Researcher: The target is an RNA-binding protein, possibly a single domain, from an unclassified Candidatus Omnitrophota bacterium.

Target sequence: MKKKATPISEVLKSVFTELENRKLSSQEEIEGLWKSLVGEAGFKHSRPKSLKKNVLTVSVDSSTWMQELAMRKRQLLKGLKRDLGKDRISEIQFRIGEF

Starting nanobody: QVQLVESGGGLVQAGGSLRLSCGASGTIVSTYFMGWYRQASGKQRELVASIARSGIIGYADSVKGRFTISRDNAKNTVYLQMNSLKPEDTAVYYCKAHNWGSPGDIYYWGQGTQVTVSS

Backbone model:
Amino acid sequence: MKKKATPISEVLKSVFTELENRKLSSQEEIEGLWKSLVGEAGFKHSRPKSLKKNVLTVSVDSSTWMQELAMRKRQLLKGLKRDLGKDRISEIQFRIGEF
Amino acid sequence: QVQLVESGGGLVQAGGSLRLSCGASGTIVSTYFMGWYRQASGKQRELVASIARSGIIGYADSVKGRFTISRDNAKNTVYLQMNSLKPEDTAVYYCKAHNWGSPGDIYYWGQGTQVTVSS
Repeated sequence: MKKKATPISEVLKSVFTELENRKLSSQEEIEGLWKSLVGEAGFKHSRPKSLKKNVLTVSVDSSTWMQELAMRKRQLLKGLKRDLGKDRISEIQFRIGEF
Repeated sequence: QVQLVESGGGLVQAGGSLRLSCGASGTIVSTYFMGWYRQASGKQRELVASIARSGIIGYADSVKGRFTISRDNAKNTVYLQMNSLKPEDTAVYYCKAHNWGSPGDIYYWGQGTQVTVSS
């Protein structure tokens, strides 16, 4: 390609890629925060799945780990509020499920 | 409006180091979730390193121990120190600022800077 113009196909690809990455990047940010709060072991057994209406839904792979994380719910929620804002998150719901 | 400008990319030999900088307009580096992302040809953009407004730092497993994110709030700048670079680190690196505290998930991307690691 000559230097004088960017082809329209390259511009459209860049815009399309940006739209796709918008969803994935927000999910990765929440996952990263979650991992930091629960540690490596907790992250092997739990995954945040959605943040809707200020509720973070977290899948957990066993009832044992659900009990472990539920005991820390207040601490985990405080950490999430610190970085996401208290107007953005008010509750964590744990559910048994694959991830 | 917030603008992010990345710099520091380039061509480097495997095993070498680069330091990326992301300069931001205004005082957003201390109040936004700041992240470095990369996108290799044909792949999805991935989060590489992040620093939350509380100071919590996260790294992708593929770069942990080799990359260091930091911020300088006085200069409104976020850095990515990349050591022990591998050909697999070749990608366009993007800075992102995400205001989680604002309704509507307001965020900004920089233009990206190319990092190429030759063997």

How does it sit?

Modeller: All structures and binding effects here are computed, with no experimental measurements behind them. Numbering is sequential along each chain. The binder's CDR2 meets target Arg82 and Asp83, while its Tyr37, Lys96, His98 and Trp100 surround target Glu29. Binder Asp61, Lys64 and Asp105 form salt bridges with target Lys35, Glu40 and Arg88, respectively.

Researcher: Each trial changes binder residues in the baseline, the best design so far. First come Trp100Arg and Tyr107Met, both in CDR3. Trp100 lies against target Ser26, Glu29, Ile30, Leu84 and Arg88, and Tyr107 hydrogen-bonds to target Arg22. Good idea or bad idea for binding?

Modeller: Bad idea; predicted binding drops sharply. No reliable pose emerges, perhaps because two aromatic contacts go at once.

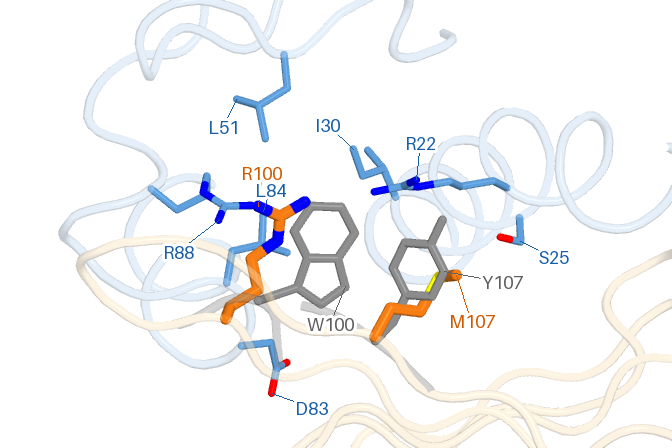
Trp100Arg and Tyr107Met laid onto the earlier pose near target Arg22, Leu84 and Arg88, with old side chains gray, new ones orange and target residues blue. The close-ups each come from a single predicted structure, whose polar contacts are dashed; the text counts only contacts that most of the models share.

Researcher: Ser54 hydrogen-bonds to target Asp83, and Trp100 still covers its broad patch. In which direction do Ser54Arg and Trp100Lys push binding?

Modeller: Far downward, by prediction, with no dependable pose. Both add positive charge near target arginines, which may contribute.

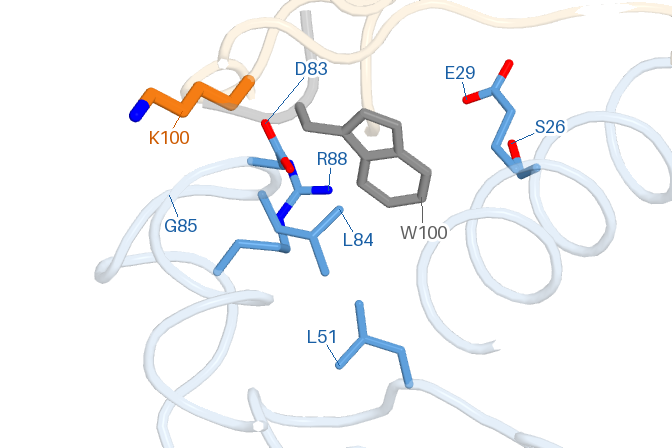
Trp100Lys laid onto the earlier pose near target Glu29, Leu84 and Arg88.

Researcher: Asp105Trp and Tyr107Val replace the partners of target Arg88 and Arg22. Up, down or flat?

Modeller: Down, steeply, in the prediction. The complex is left uncertain, plausibly because neither replacement can maintain the old polar bond.

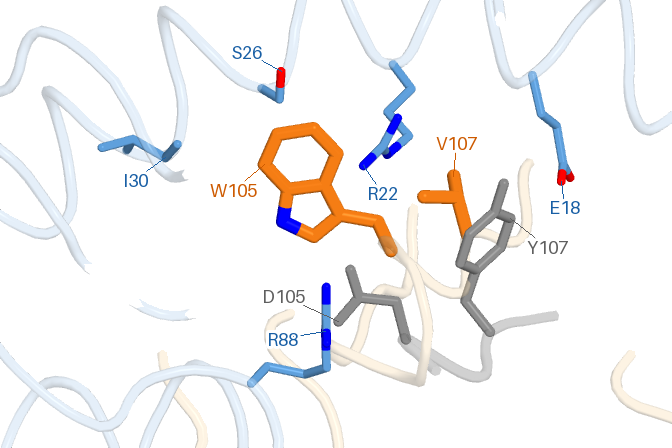
Asp105Trp and Tyr107Val near target Arg22 and Arg88.

Researcher: Ala52Trp with Trp100Arg? Ala52 rests on target Asp83, and Trp100 spans target Glu29 to Arg88. Good idea or bad?

Modeller: Good idea; predicted affinity rises, and this becomes the baseline. Trp52 covers target Glu29, Leu33, Asp83 and Leu84. Arg100 hydrogen-bonds to the backbone of the last two, though close to the like charge of target Arg88. The new ring may take over the old one's packing role, but this pair doesn't separate the credit.

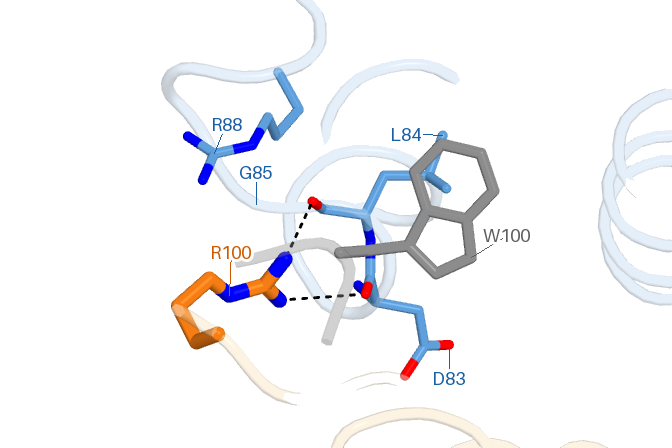
Trp100Arg near target Asp83, Leu84 and Arg88, with the old binder laid onto the new pose.

Researcher: Ile56, in CDR2, now touches target Leu33 and Ser36. Which way does Ile56Thr push binding?

Modeller: Upward, as modelled, so Thr56 is carried forward. It stays against target Leu33 and adds a hydrogen bond to target Asp83. A small polar side chain seems to suit this boundary between greasy and charged surface.

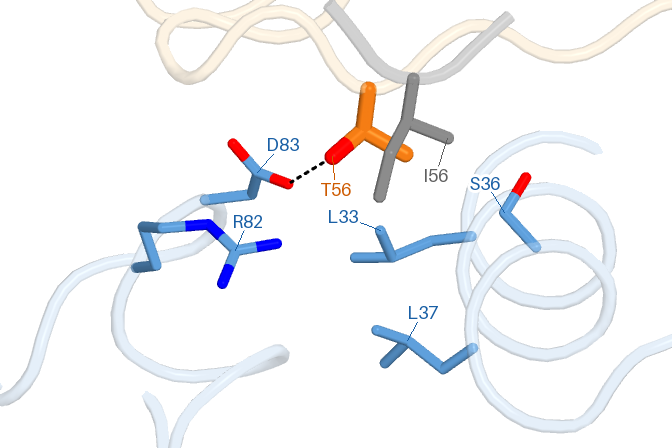
Ile56Thr near target Leu33, Ser36 and Asp83.

Researcher: Trp52Leu and Gly58Ser alter the ring over target Leu33 and Leu84, and a glycine grazing target Ser36. Up, down or flat?

Modeller: Far down, by prediction, without a trustworthy pose. Leucine may be too small for the patch, though serine could also crowd the interface.

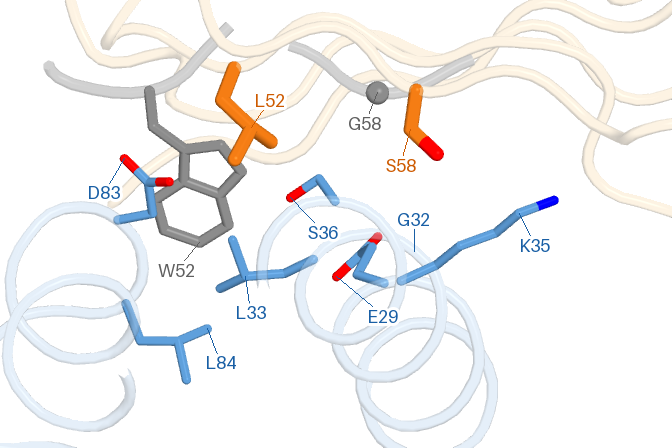
Trp52Leu and Gly58Ser near target Leu33, Ser36 and Leu84.

Researcher: Tyr32 only brushes target Asp83, and Arg53 hydrogen-bonds to the backbone of target Arg82. Are Tyr32Phe and Arg53Gln a good idea?

Modeller: Neither good nor bad; predicted binding holds steady and the baseline stays. Phe32 remains peripheral and Gln53 makes the same backbone bond, which apparently needs no charge.

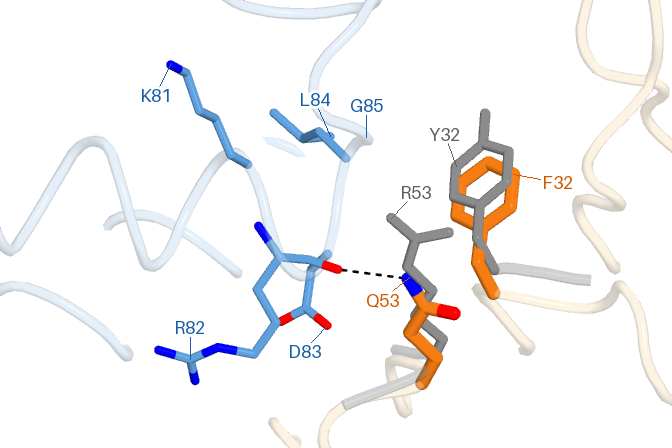
Tyr32Phe and Arg53Gln near target Arg82, Asp83 and Leu84.

Researcher: Trp52Ala alone reverts the residue covering target Glu29, Leu33, Asp83 and Leu84. Which direction?

Modeller: Sharply downward in the prediction, and no convincing pose remains. This isolates Trp52: with arginine at binder position 100, the interface appears to depend on that broad ring.

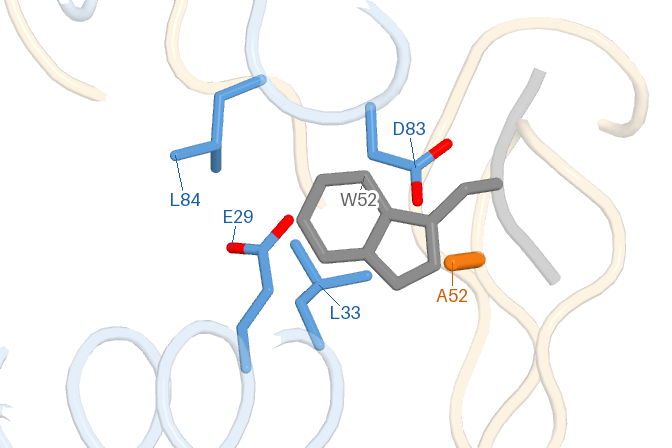
Trp52Ala near target Glu29, Leu33, Asp83 and Leu84.

Researcher: Thr56 touches target Leu33 and bonds to Asp83, while Gly101 skims target Arg88. Up, down or flat for Thr56Tyr with Gly101Met?

Modeller: Predicted binding goes a long way down. Tyr56 reaches target Leu33, Ser36 and Leu37 but loses the Asp83 bond, and Met101 finds no lasting partner. That lost bond or a less flexible CDR3 could be responsible.

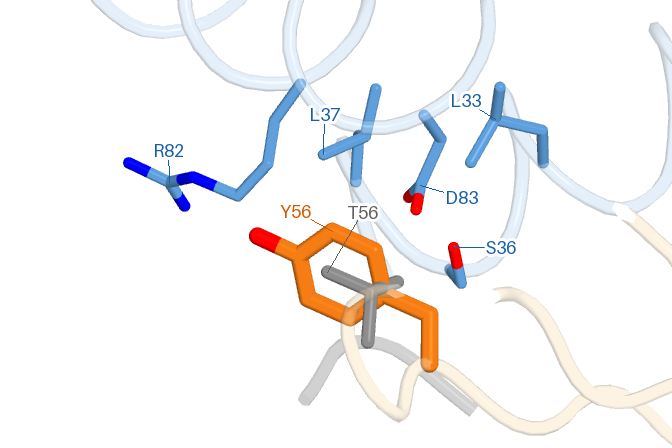
Thr56Tyr near target Leu33, Ser36, Leu37 and Asp83.

Researcher: His98 hydrogen-bonds to target Glu29. His98Arg: good idea or bad?

Modeller: Neither, really. Expected affinity is about the same, so histidine stays. Arg98 forms a salt bridge with target Glu29, perhaps adding little because binder Lys96 already offers a countercharge.

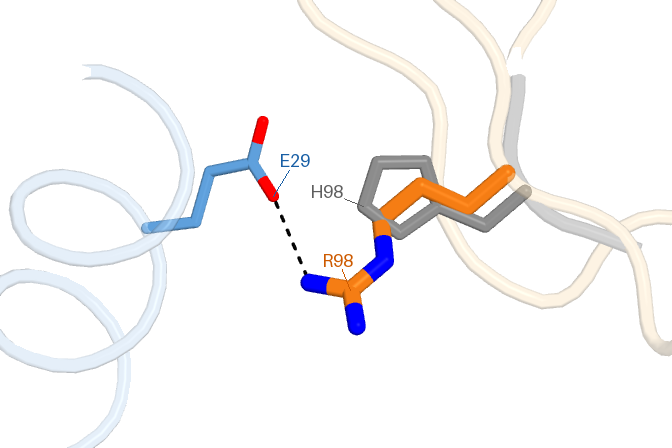
His98Arg beside target Glu29.

Researcher: Arg53 bonds to the backbone of target Arg82, and Gly58 lightly meets target Ser36. Where do Arg53Gly and Gly58Ala push binding?

Modeller: Nowhere; the prediction stays put, as does the baseline. The pose moves, Gly53 loses the bond and Ala58 settles against target Gly32. That bond looks dispensable, unless the new packing compensates.

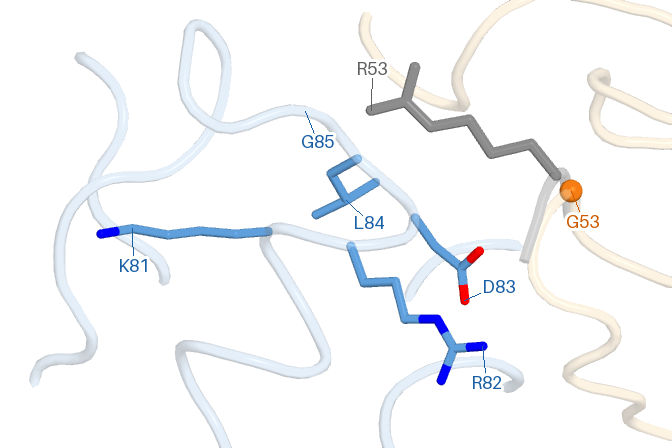
Arg53Gly near target Arg82 and Asp83.

Researcher: Trp52Ala with Arg100Phe? Trp52 covers target Leu33 and Leu84, while Arg100 bonds to that Leu84's backbone and lies against target Arg88. Up, down or flat?

Modeller: Heavily down, as computed, with no settled pose. Losing Trp52 was enough for that before, and phenylalanine at binder position 100 doesn't rescue it.

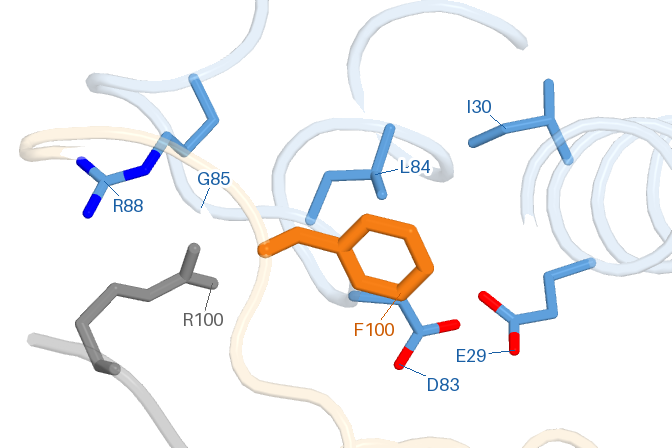
Arg100Phe laid onto the earlier pose near target Ile30, Leu84 and Arg88.

Researcher: Thr56 contacts target Leu33 and Asp83, and Tyr107 now has no stable partner. Thr56Asn with Tyr107Met: good idea or bad?

Modeller: Good idea; modelled affinity rises, and both changes enter the baseline. Asn56 stays on target Leu33 and hydrogen-bonds to both Ser36 and Asp83. Met107 nestles against target Lys23 and Leu24. The pose shifts, costing binder Tyr37 and Leu47 some contacts. The bridging amide, the new hydrophobic contact or both could explain the gain.

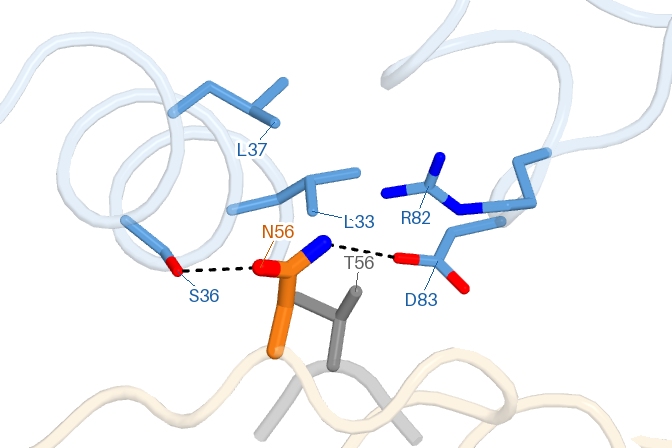
Thr56Asn near target Leu33, Ser36 and Asp83.

Researcher: Phe33 leans on target Glu29, and Arg100 still bonds to the backbone of target Leu84. Which way do Phe33Trp and Arg100Asn send binding?

Modeller: Far downward, by prediction. Trp33 still meets target Glu29, and Asn100 contacts target Asp83, Leu84 and Arg88. But the pose moves and binder Asn56 loses its bond to target Ser36, possibly because the larger ring displaces the binder.

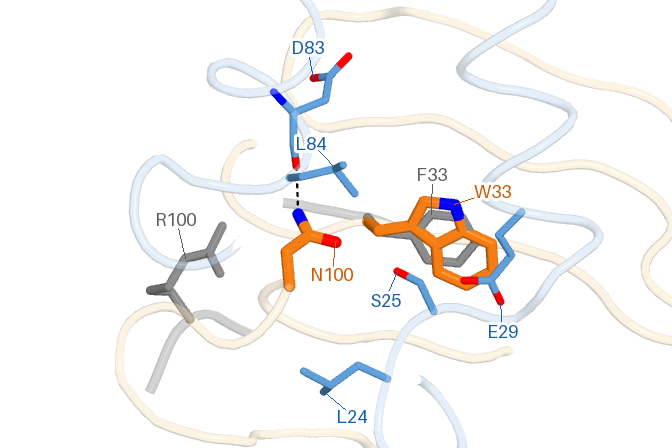
Phe33Trp and Arg100Asn near target Glu29, Asp83 and Leu84, with the old binder laid onto the new pose.

Researcher: Asn99Leu and Pro103Ser alter CDR3 residues with no consistent target contact. Up, down or flat?

Modeller: Down, in the prediction. Neither replacement engages the target, yet the pose shifts. Direct contacts don't explain the loss; the original residues may help shape the loop.

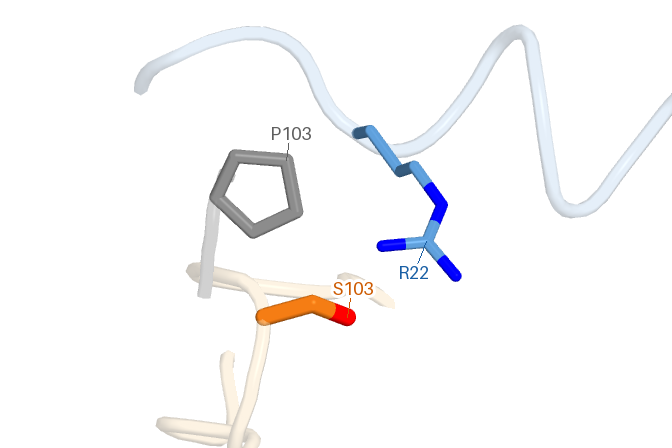
Pro103Ser near target Arg22, with the old binder laid onto the new pose.

Researcher: Thr31, in CDR1, also lacks a regular target partner. Is Thr31Arg a good idea?

Modeller: Bad idea; predicted binding drops. Arg31 finds no partner either, but the binder moves and loses bonds to target Lys35, Ser36 and Leu84. The effect seems indirect.

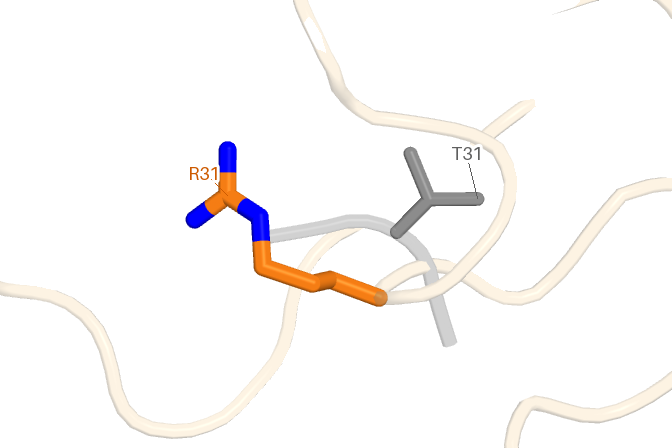
Thr31Arg, with no target residue close enough to be drawn.

Researcher: Ser54 touches target Arg82 and bonds to Asp83, while Met107 rests on target Lys23 and Leu24. In which direction do Ser54Thr and Met107Arg push binding?

Modeller: Downward, as modelled. Thr54 preserves the bonds in a shifted pose, whereas Arg107 only grazes target Ser26. Lost methionine packing is the likelier cause, though it isn't isolated.

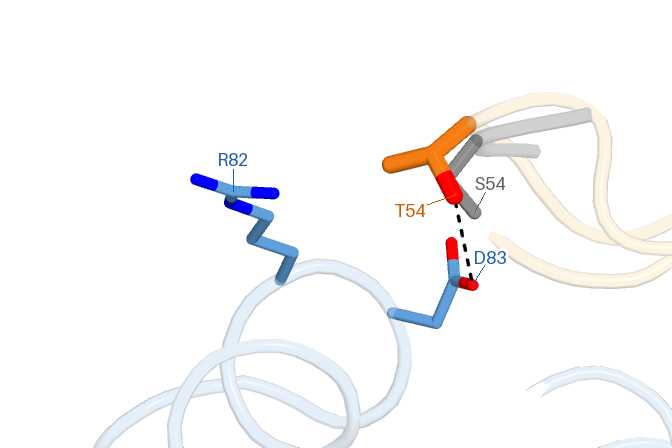
Ser54Thr beside target Arg82 and Asp83.

Researcher: Which design comes out best overall?

Modeller: The one carrying Ala52Trp, Ile56Asn, Trp100Arg and Tyr107Met. It is predicted to bind far better than the start, with moderate confidence in the interface.

Its sequence: QVQLVESGGGLVQAGGSLRLSCGASGTIVSTYFMGWYRQASGKQRELVASIWRSGNIGYADSVKGRFTISRDNAKNTVYLQMNSLKPEDTAVYYCKAHNRGSPGDIMYWGQGTQVTVSS

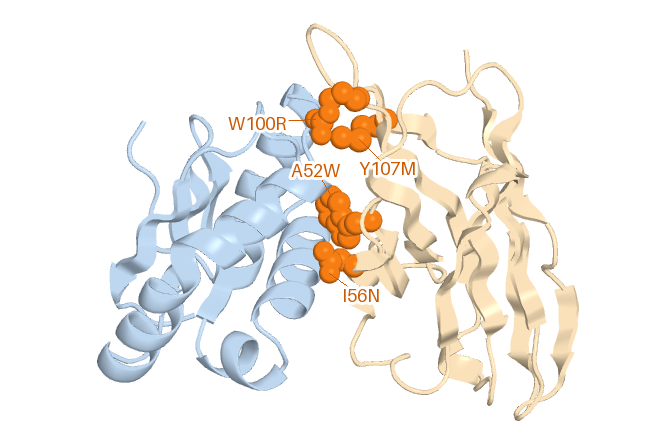
The whole final complex, with the target pale blue, the binder pale orange and side chains that differ from the start as orange spheres.

Researcher: What does this target want from a binder?

Modeller: The predictions favor a broad aromatic at binder position 52, over target Leu33 and Leu84, and small polar side chains at 54 and 56 that hydrogen-bond to target Asp83. Arginine at 100 works alongside Trp52, and methionine at 107 appears to suit target Lys23 and Leu24. Binder Tyr37, Lys96 and His98 supply polar partners for target Glu29, with salt bridges from binder Asp61, Lys64 and Asp105 around them. Binder position 53 looks tolerant.

The predictions argue against shrinking Trp52 and, less certainly because those changes came in pairs, against extra bulk at 33 or 56 and arginine at 107. They also discourage treating loop residues as free to change just because they don't touch the target.